The binder covers a largely acidic surface on a bacterial 8-oxo-dGTP diphosphatase, where a glutamate-rich helix and neighboring loops surround a few hydrophobic side chains. All structures and binding effects here are inferred by computation, not observed.

Target: MITCTTLCYLEKNDSYLMLHRIKKNADVNRDKWIGVGGHCEEGESPEDCVRRETFEETGIRLKSERFRGIVTFVCGSDITDYMMLFTSDDFVPYDEGNPDALMECNEGVLEWVPKNRLSDLNLWPGDKIFFKLLDEDKGFFSLKLVYDKDNNFFGAVLNGCELDLKKVFDAEGNVIDGPLEGAYK

Starting binder: MTSKQRRKLRRFRQILKRNPRLKERYLAYRRKHAGPGVSSGSDDPDEMLTTEADFKLARAFFLLILRE

Structure prediction before any mutation:
């Protein structure tokens, strides 16, 4: 099954808005922390979709967004998702009178997470690669992330060039400080 | 009405409850554009936004708001 989605990381106070997926048992993202997003609908541009999905999931209205890259998520033999990745630091909050208030979400719990606390979260391991790319902010990227049917991470391709995962991650499972070009196979 | 539409209606109610100005704009939009099946007897978000016609109207409204 091939799908197209948007994924948005809202930014405030050196934090990302994250969704902890804990409310549905039949969820490929169960117990993971991810950004907000969802499936594109007929006739939508990536910008149309990210604005609609962000609003429908959080009540937050994007005023502007940055299209940062495409993340191709492959899981097992039957899931391929082209995720159009956005960030935004320019938005109207859910409750303008209480900007820290967050909407209840059926898929899990929304939380503002400081960027320096991402290593504490149960992330998809490949997402650590694009968080590094987002922080470096060196232009639009294409990142393929490959997982097996048991969610083991075993492949990454950055802008058409295969990464050596043994070079990408340190012994603690964190992405290296140096440029990822040094981690090509 | 699908379970996905019902979930989105609950979210729309939450949004209007937290945004009185946006709620007033929705009510004005409803007065101008409502057709058959749209709830019109109450301005309380918990009593409105209950039908498929409500979902379609509210969604059309929010899509316009998002273009601003």
């Amino acid at each position: 099954m091939i799908t197209c989605t948007t994924l948005c990381y809202l930014e405030k106070n050196d934090s990302y808005l994250m969704l902890h997926r804990i409310k549905k048992n039949a969820d490929v993202n169960r117990d993971k922390w991810i950004g907000v997003g969802g499936h594109c609908e007929e006739g939508e541009s990536p910008e149309d979709c990210v604005r609609r999905e962000t609003f429908e999931e959080t009540g937050i209205r994007l005023k502007s967004e940055r299209f940062r890259g495409i993340v191709t998520f492959v899981c097992g033999s039957d899931i391929t998702d082209y995720m159009m990745l956005f960030t935004s630091d320019d938005f109207v909050p859910y409750d303008e009178g209480n900007p820290d208030a967050l909407m209840e979400c059926n898929e899990g719990v929304l939380e503002w997470v400081p960027k320096n606390r991402l290593s504490d979260l149960n992330l998809w391991p490949g997402d650590k690669i694009f968080f590094k790319l987002l922080d470096e902010d060196k232009g639009f990227f294409s990142l393929k992330l490959v997982y097996d049917k048991d969610n083991n991470f075993f492949g990454a391709v950055l802008n058409g060039c295969e990464l050596d995962l043994k070079k990408v991650f340190d012994a603690e499972g964190n992405v290296i400080d140096g440029p990822l070009e040094g981690a090509y196979k | 009405m699908t379970s996905k539409q019902r979930r989105k209606l609950r979210r729309f109610r939450q949004i209007l409850k937290r945004n009185p100005r946006l709620k007033e704009r929705y009510l004005a939009y409803r007065r101008k554009h409502a057709g058959p099946g749209v709830s019109s007897g109450s301005d309380d978000p918990d009593e409105m936004l209950t039908t498929e016609a409500d979902f379609k109207l509210a969604r059309a409204f929010f899509l316009l708001i998002l273009r601003e």

The binder's first and third helices form the interface. Its K8, R11, R18 and R59 pair with target acids, while its I15, F62 and L66 gather around target F55. Each variant is compared with the baseline, the best design so far, and all edits are to the binder.

## F12Y, A60P and L64F

F12 grazes target E56, while A60 and L64 in helix 3 make no steady contact. Is this variant a gain, a loss or neutral for binding?

A large predicted loss, with no reliable pose. Proline may disrupt helix 3, but the three edits cannot be separated.

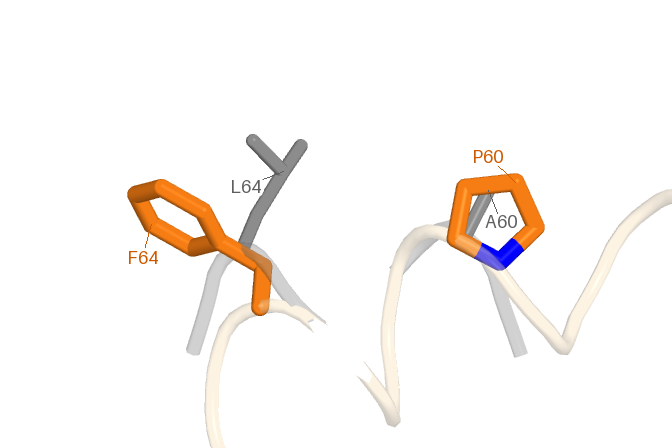
L64F and A60P are overlaid on the earlier design's pose, with old side chains gray, new ones orange and no target residue (blue in these close-ups) near enough to draw. Here and below, any dashes link polar atoms that lie close in one sampled model; only those that persist from model to model count as bonds in the text.

## S3D and L63R

S3 in helix 1 has no steady partner, and L63 in helix 3 rests against target R52. Is there any binding benefit?

Yes, a predicted benefit, and this becomes the baseline. Neither new residue holds a steady contact, but binder F12 now packs against target E56, binder L66 gains a backbone hydrogen bond with target R51, and binder Q14 leaves target M103. Arginine may suit the acidic surroundings, though neither edit is tested alone.

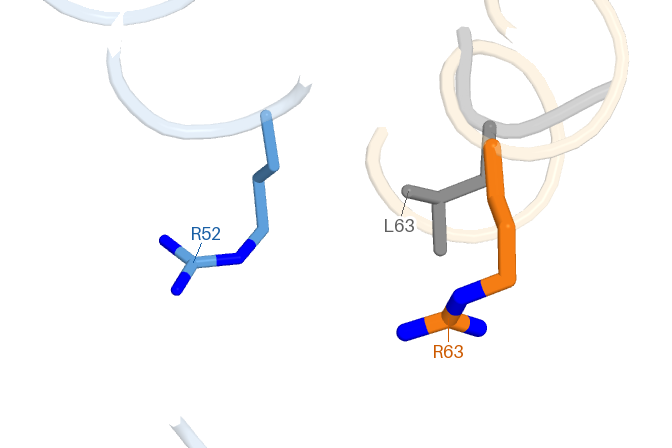
L63R is shown with target R52.

## R10P and I65V

R10 in helix 1 brushes target N106, and I65 in helix 3 packs against target R61. Do these edits bring about stronger binding?

No, predicted binding roughly matches the baseline. P10 still brushes N106, while the smaller V65 only grazes R61. Binder K8 gains salt bridges to target E53 and E57, and L66 loses its hydrogen bond, so the changes may offset each other.

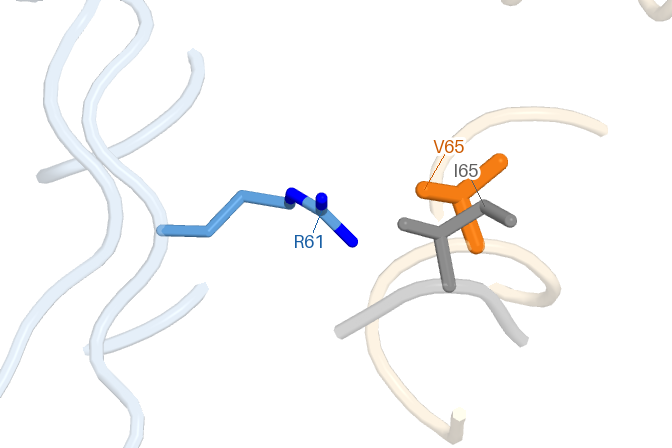
I65V is shown with target R61.

## K4E and R10P

K4 in helix 1 has no steady contact, and R10 lightly touches target N106. Is this variant a weaker or stronger partner?

Stronger, the model predicts, and both edits carry forward. E4 sits near the like charges of target E53 and E57, yet binder R7 gains salt bridges to target E57 and E107, and binder K8 to E53. P10 still grazes N106, and L66's hydrogen bond goes. E4 may help position the basic side chains nearby, although it is never tested without P10.

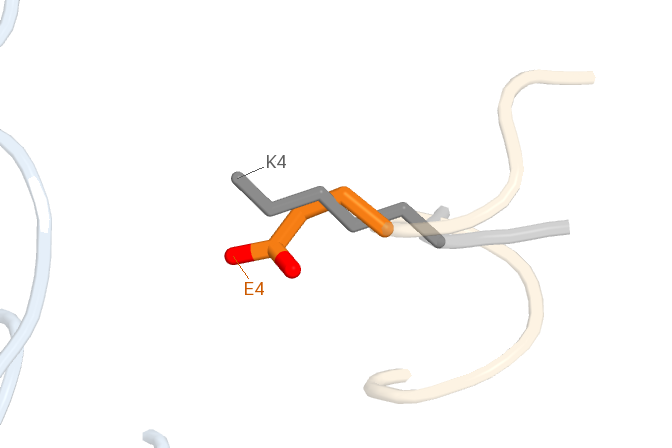
K4E is shown, with no target residue in range.

## R30K and V38T

Neither R30 in helix 2 nor V38 in the loop touches the target steadily. Is the result a gain, a loss or neutral?

Neutral, as predicted binding goes. Binder R7 adds packing against target E107, but both conservative replacements stay off the interface, which probably explains the small effect.

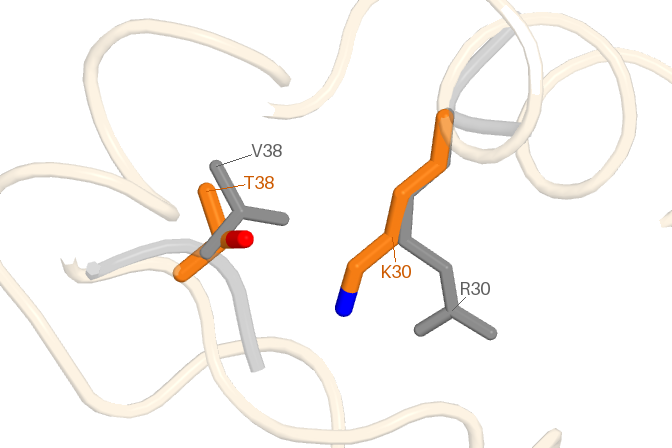
R30K and V38T appear without nearby target residues.

## M48S, L57A and L64R

M48 in the loop and L57 and L64 in helix 3 all lack steady partners. Does replacing them benefit binding?

No benefit and no harm is predicted. The replacements make no steady contacts either, so these hydrophobic side chains seem dispensable for binding.

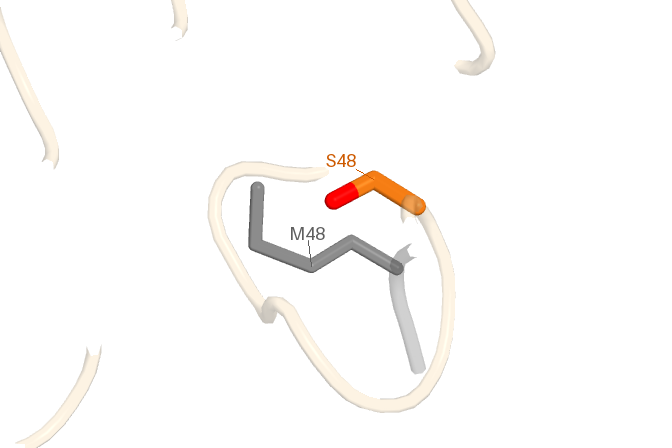
M48S is shown, with no target residue close by.

## R21E, V38T and M48S

R21 in helix 2, like V38 and M48 in the loop, has no lasting target contact. Does this combination bind more strongly than the baseline?

Yes, stronger binding is predicted, and all three edits are kept. No new contact explains it. V38T and M48S each appeared in a neutral variant, which points toward R21E without isolating it.

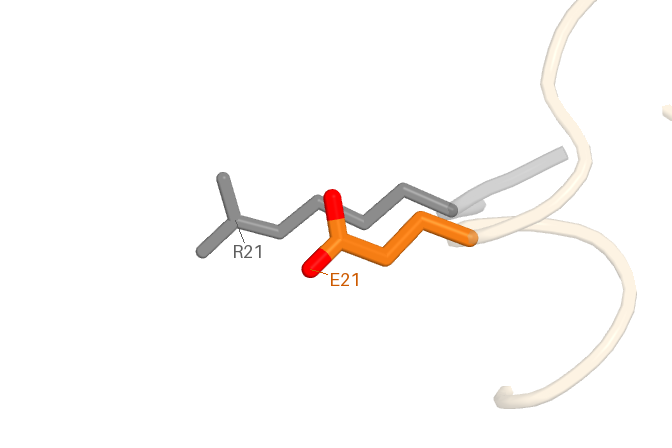
R21E appears with no target residue in range.

## T50Q and L64R

Loop residue T50 and helix 3 residue L64 both stay clear of the target. Do their replacements make a weaker or stronger partner?

Apparently neither, in the model. Q50 and R64 find no steady partners, suggesting that an extra positive charge achieves little without an acid to pair with.

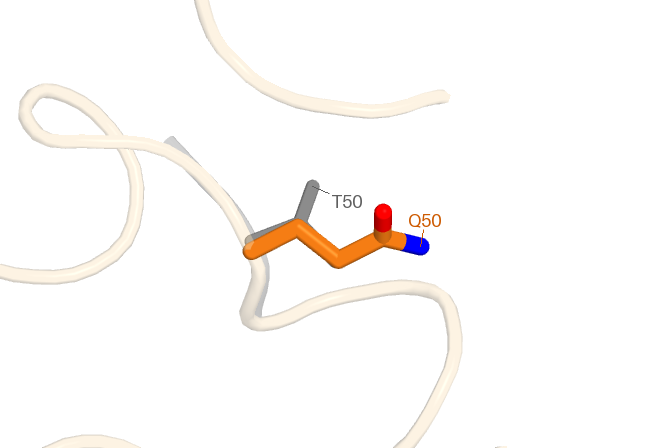
T50Q is shown without neighboring target residues.

## D43E, T50Q and I65A

D43 and T50 in the loop make no steady contact, while I65 now only grazes target R61. Is this a gain, a loss or neutral?

A predicted loss. The loop positions remain uninvolved, and A65 no longer reaches R61, though binder R7 gains packing against target E107. Valine was tolerated at 65 alongside R10P, so alanine may simply be too small.

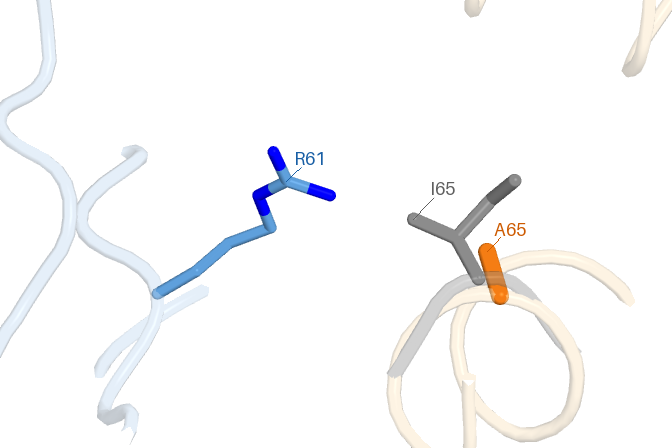
I65A is shown with target R61.

## K23L, R30K and I65A

K23 and R30 in helix 2 have no steady partners, and I65 brushes target R61. Does binding benefit?

No, the combination is a predicted liability. None of the new residues makes steady contact, and binder R7 packs against target E107 but nears the like charge of target R21. I65A is common to this loss and the previous one, which strengthens the suspicion against it.

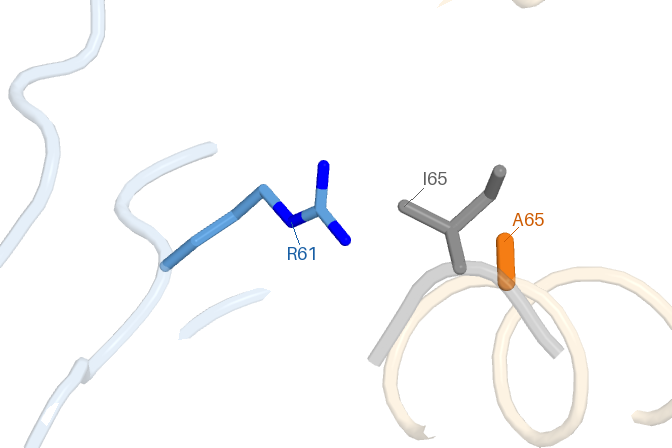
I65A appears beside target R61.

## E4N, R11Y and R59H

Binder E4 lies near target E53 and E57. R11 in helix 1 forms salt bridges with target E57 and E107, hydrogen-bonds to the E57 backbone and packs against M103 and C105. R59 in helix 3 pairs with target E41 and E56. Do these edits strengthen binding?

No, predicted binding weakens sharply. N4 has no steady contact. Y11 keeps the M103 and C105 packing and hydrogen-bonds to E107 and the N106 backbone, while H59 only hydrogen-bonds to E56. Both positions lose their salt bridges, and binder K8 loses its bridge to E57. Neutral hydrogen bonds seem a poor substitute for charge here, though the blame cannot be divided.

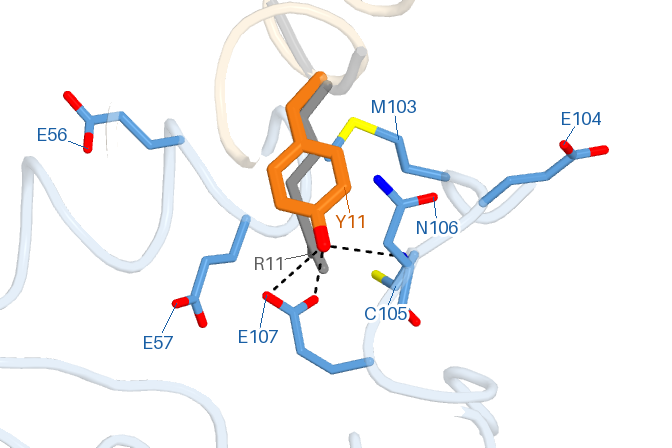
R11Y is shown with target E56, E57, M103, C105, N106 and E107.

## K23L, G41L and D43E

Binder K23 in helix 2 and G41 and D43 in the loop all lack steady contacts. Is this variant a weaker or stronger partner?

Neither, the prediction suggests, and the new residues also stay off the target. Tolerance of K23L and D43E here further implicates I65A in the earlier losses.

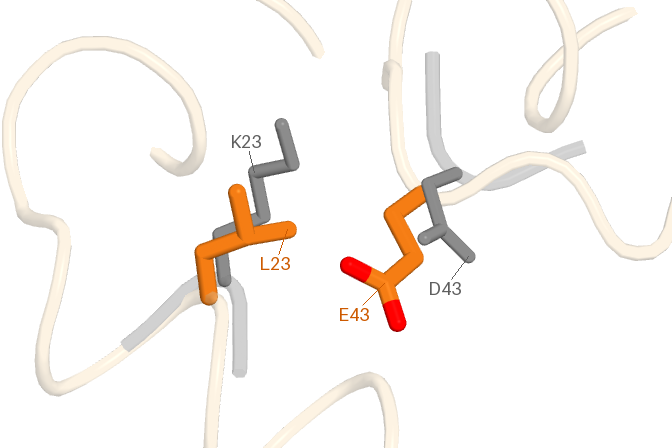
K23L and D43E appear with no target residue nearby.

## R7K and F62H

R7 in helix 1 bridges target E57 and E107, and F62 in helix 3 packs against target F55. Gain, loss or neutral?

A large computed loss. K7 holds neither bridge, and binder K8 and R11 each lose a bond to E57. H62 still meets F55, now joined by binder L22, while binder E21 and R25 approach like charges on the target. Lysine may lack the reach and broad charged tip needed to span two acids, and histidine may be too polar for F55. Either could be responsible.

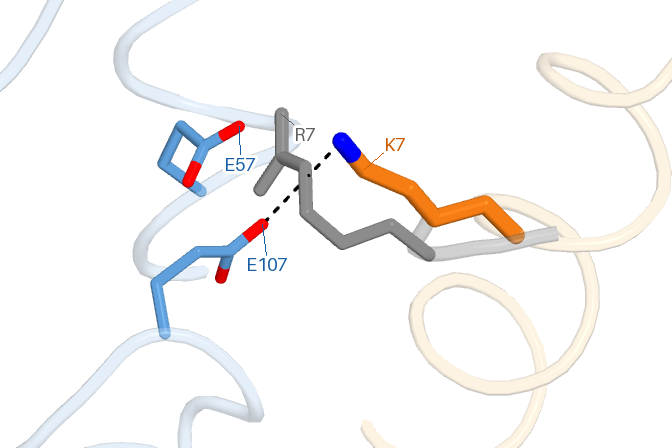
R7K is shown with target E57 and E107.

## R13A, T50Q and I65A

R13 in helix 1 and T50 in the loop have no steady partners, while I65 lightly touches target R61. Is there any binding benefit?

None: it is a large predicted liability. None of the replacements makes steady contact, binder R7 and R11 both lose their bridges to target E107, and binder E4 nears the like charge of target E56. The drop exceeds those of the other I65A variants, so R13 may support helix 1 indirectly.

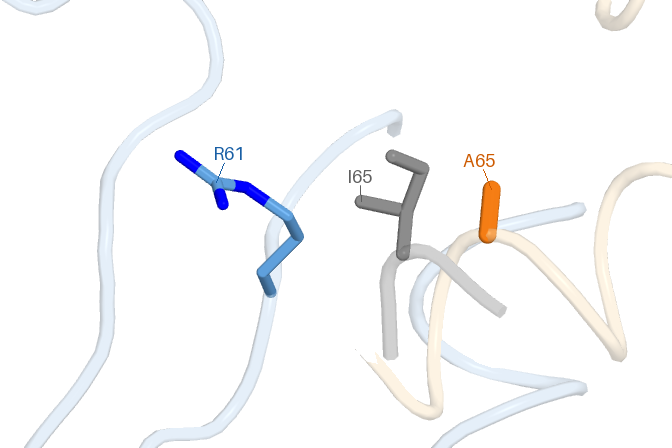
I65A is drawn with target R61.

## K32E and L64R

K32 in helix 2 and L64 in helix 3 make no steady target contact. Does this pair bring about stronger binding?

No, predicted binding is about level with the baseline. Both new charges remain unpaired with the target, which probably explains why they matter little.

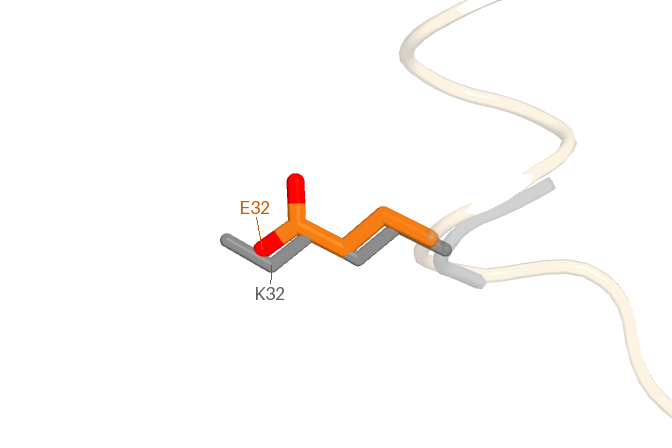
K32E is shown with no target residue in range.

## What this target wants

The best design carries S3D, K4E, R10P, R21E, V38T, M48S and L63R. Its modelled interface is confident, and its predicted binding is far better than at the start.

Final binder: MTDEQRRKLPRFRQILKRNPELKERYLAYRRKHAGPGTSSGSDDPDESLTTEADFKLARAFFRLILRE

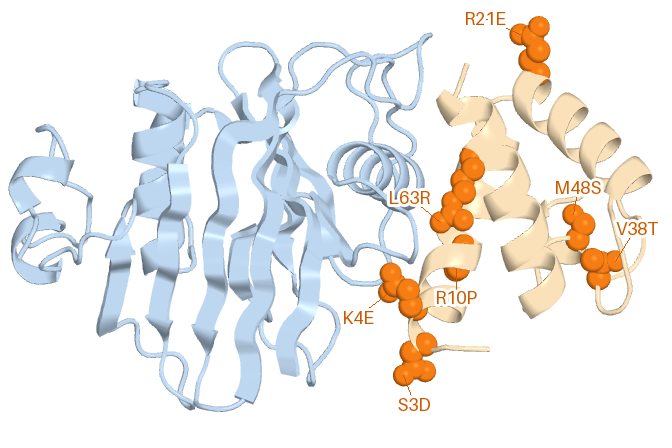
The final complex shows the target in pale blue, the binder in pale orange and the changed side chains as orange spheres.

The predictions favor basic side chains placed against the target's acids. On helix 1, binder R7 and R11 engage target E57 and E107, K8 meets E53, E56 and E57, and R18 meets D95. On helix 3, binder R59 pairs with target E41 and E56, and R63, initially unpaired, now reaches E41 and E44.

They also favor keeping hydrophobic side chains at binder 15, 62 and 66 around target F55, and something larger than alanine at 65, near target R61. Positive charge is not preferred everywhere, since improved variants put acids at binder 3, 4 and 21, and the binder's loop tolerates several substitutions.

Judging from combined edits, the changes to avoid are replacing the arginines at 7, 11, 13 or 59, making 62 polar, cutting 65 back to alanine and putting proline within helix 3.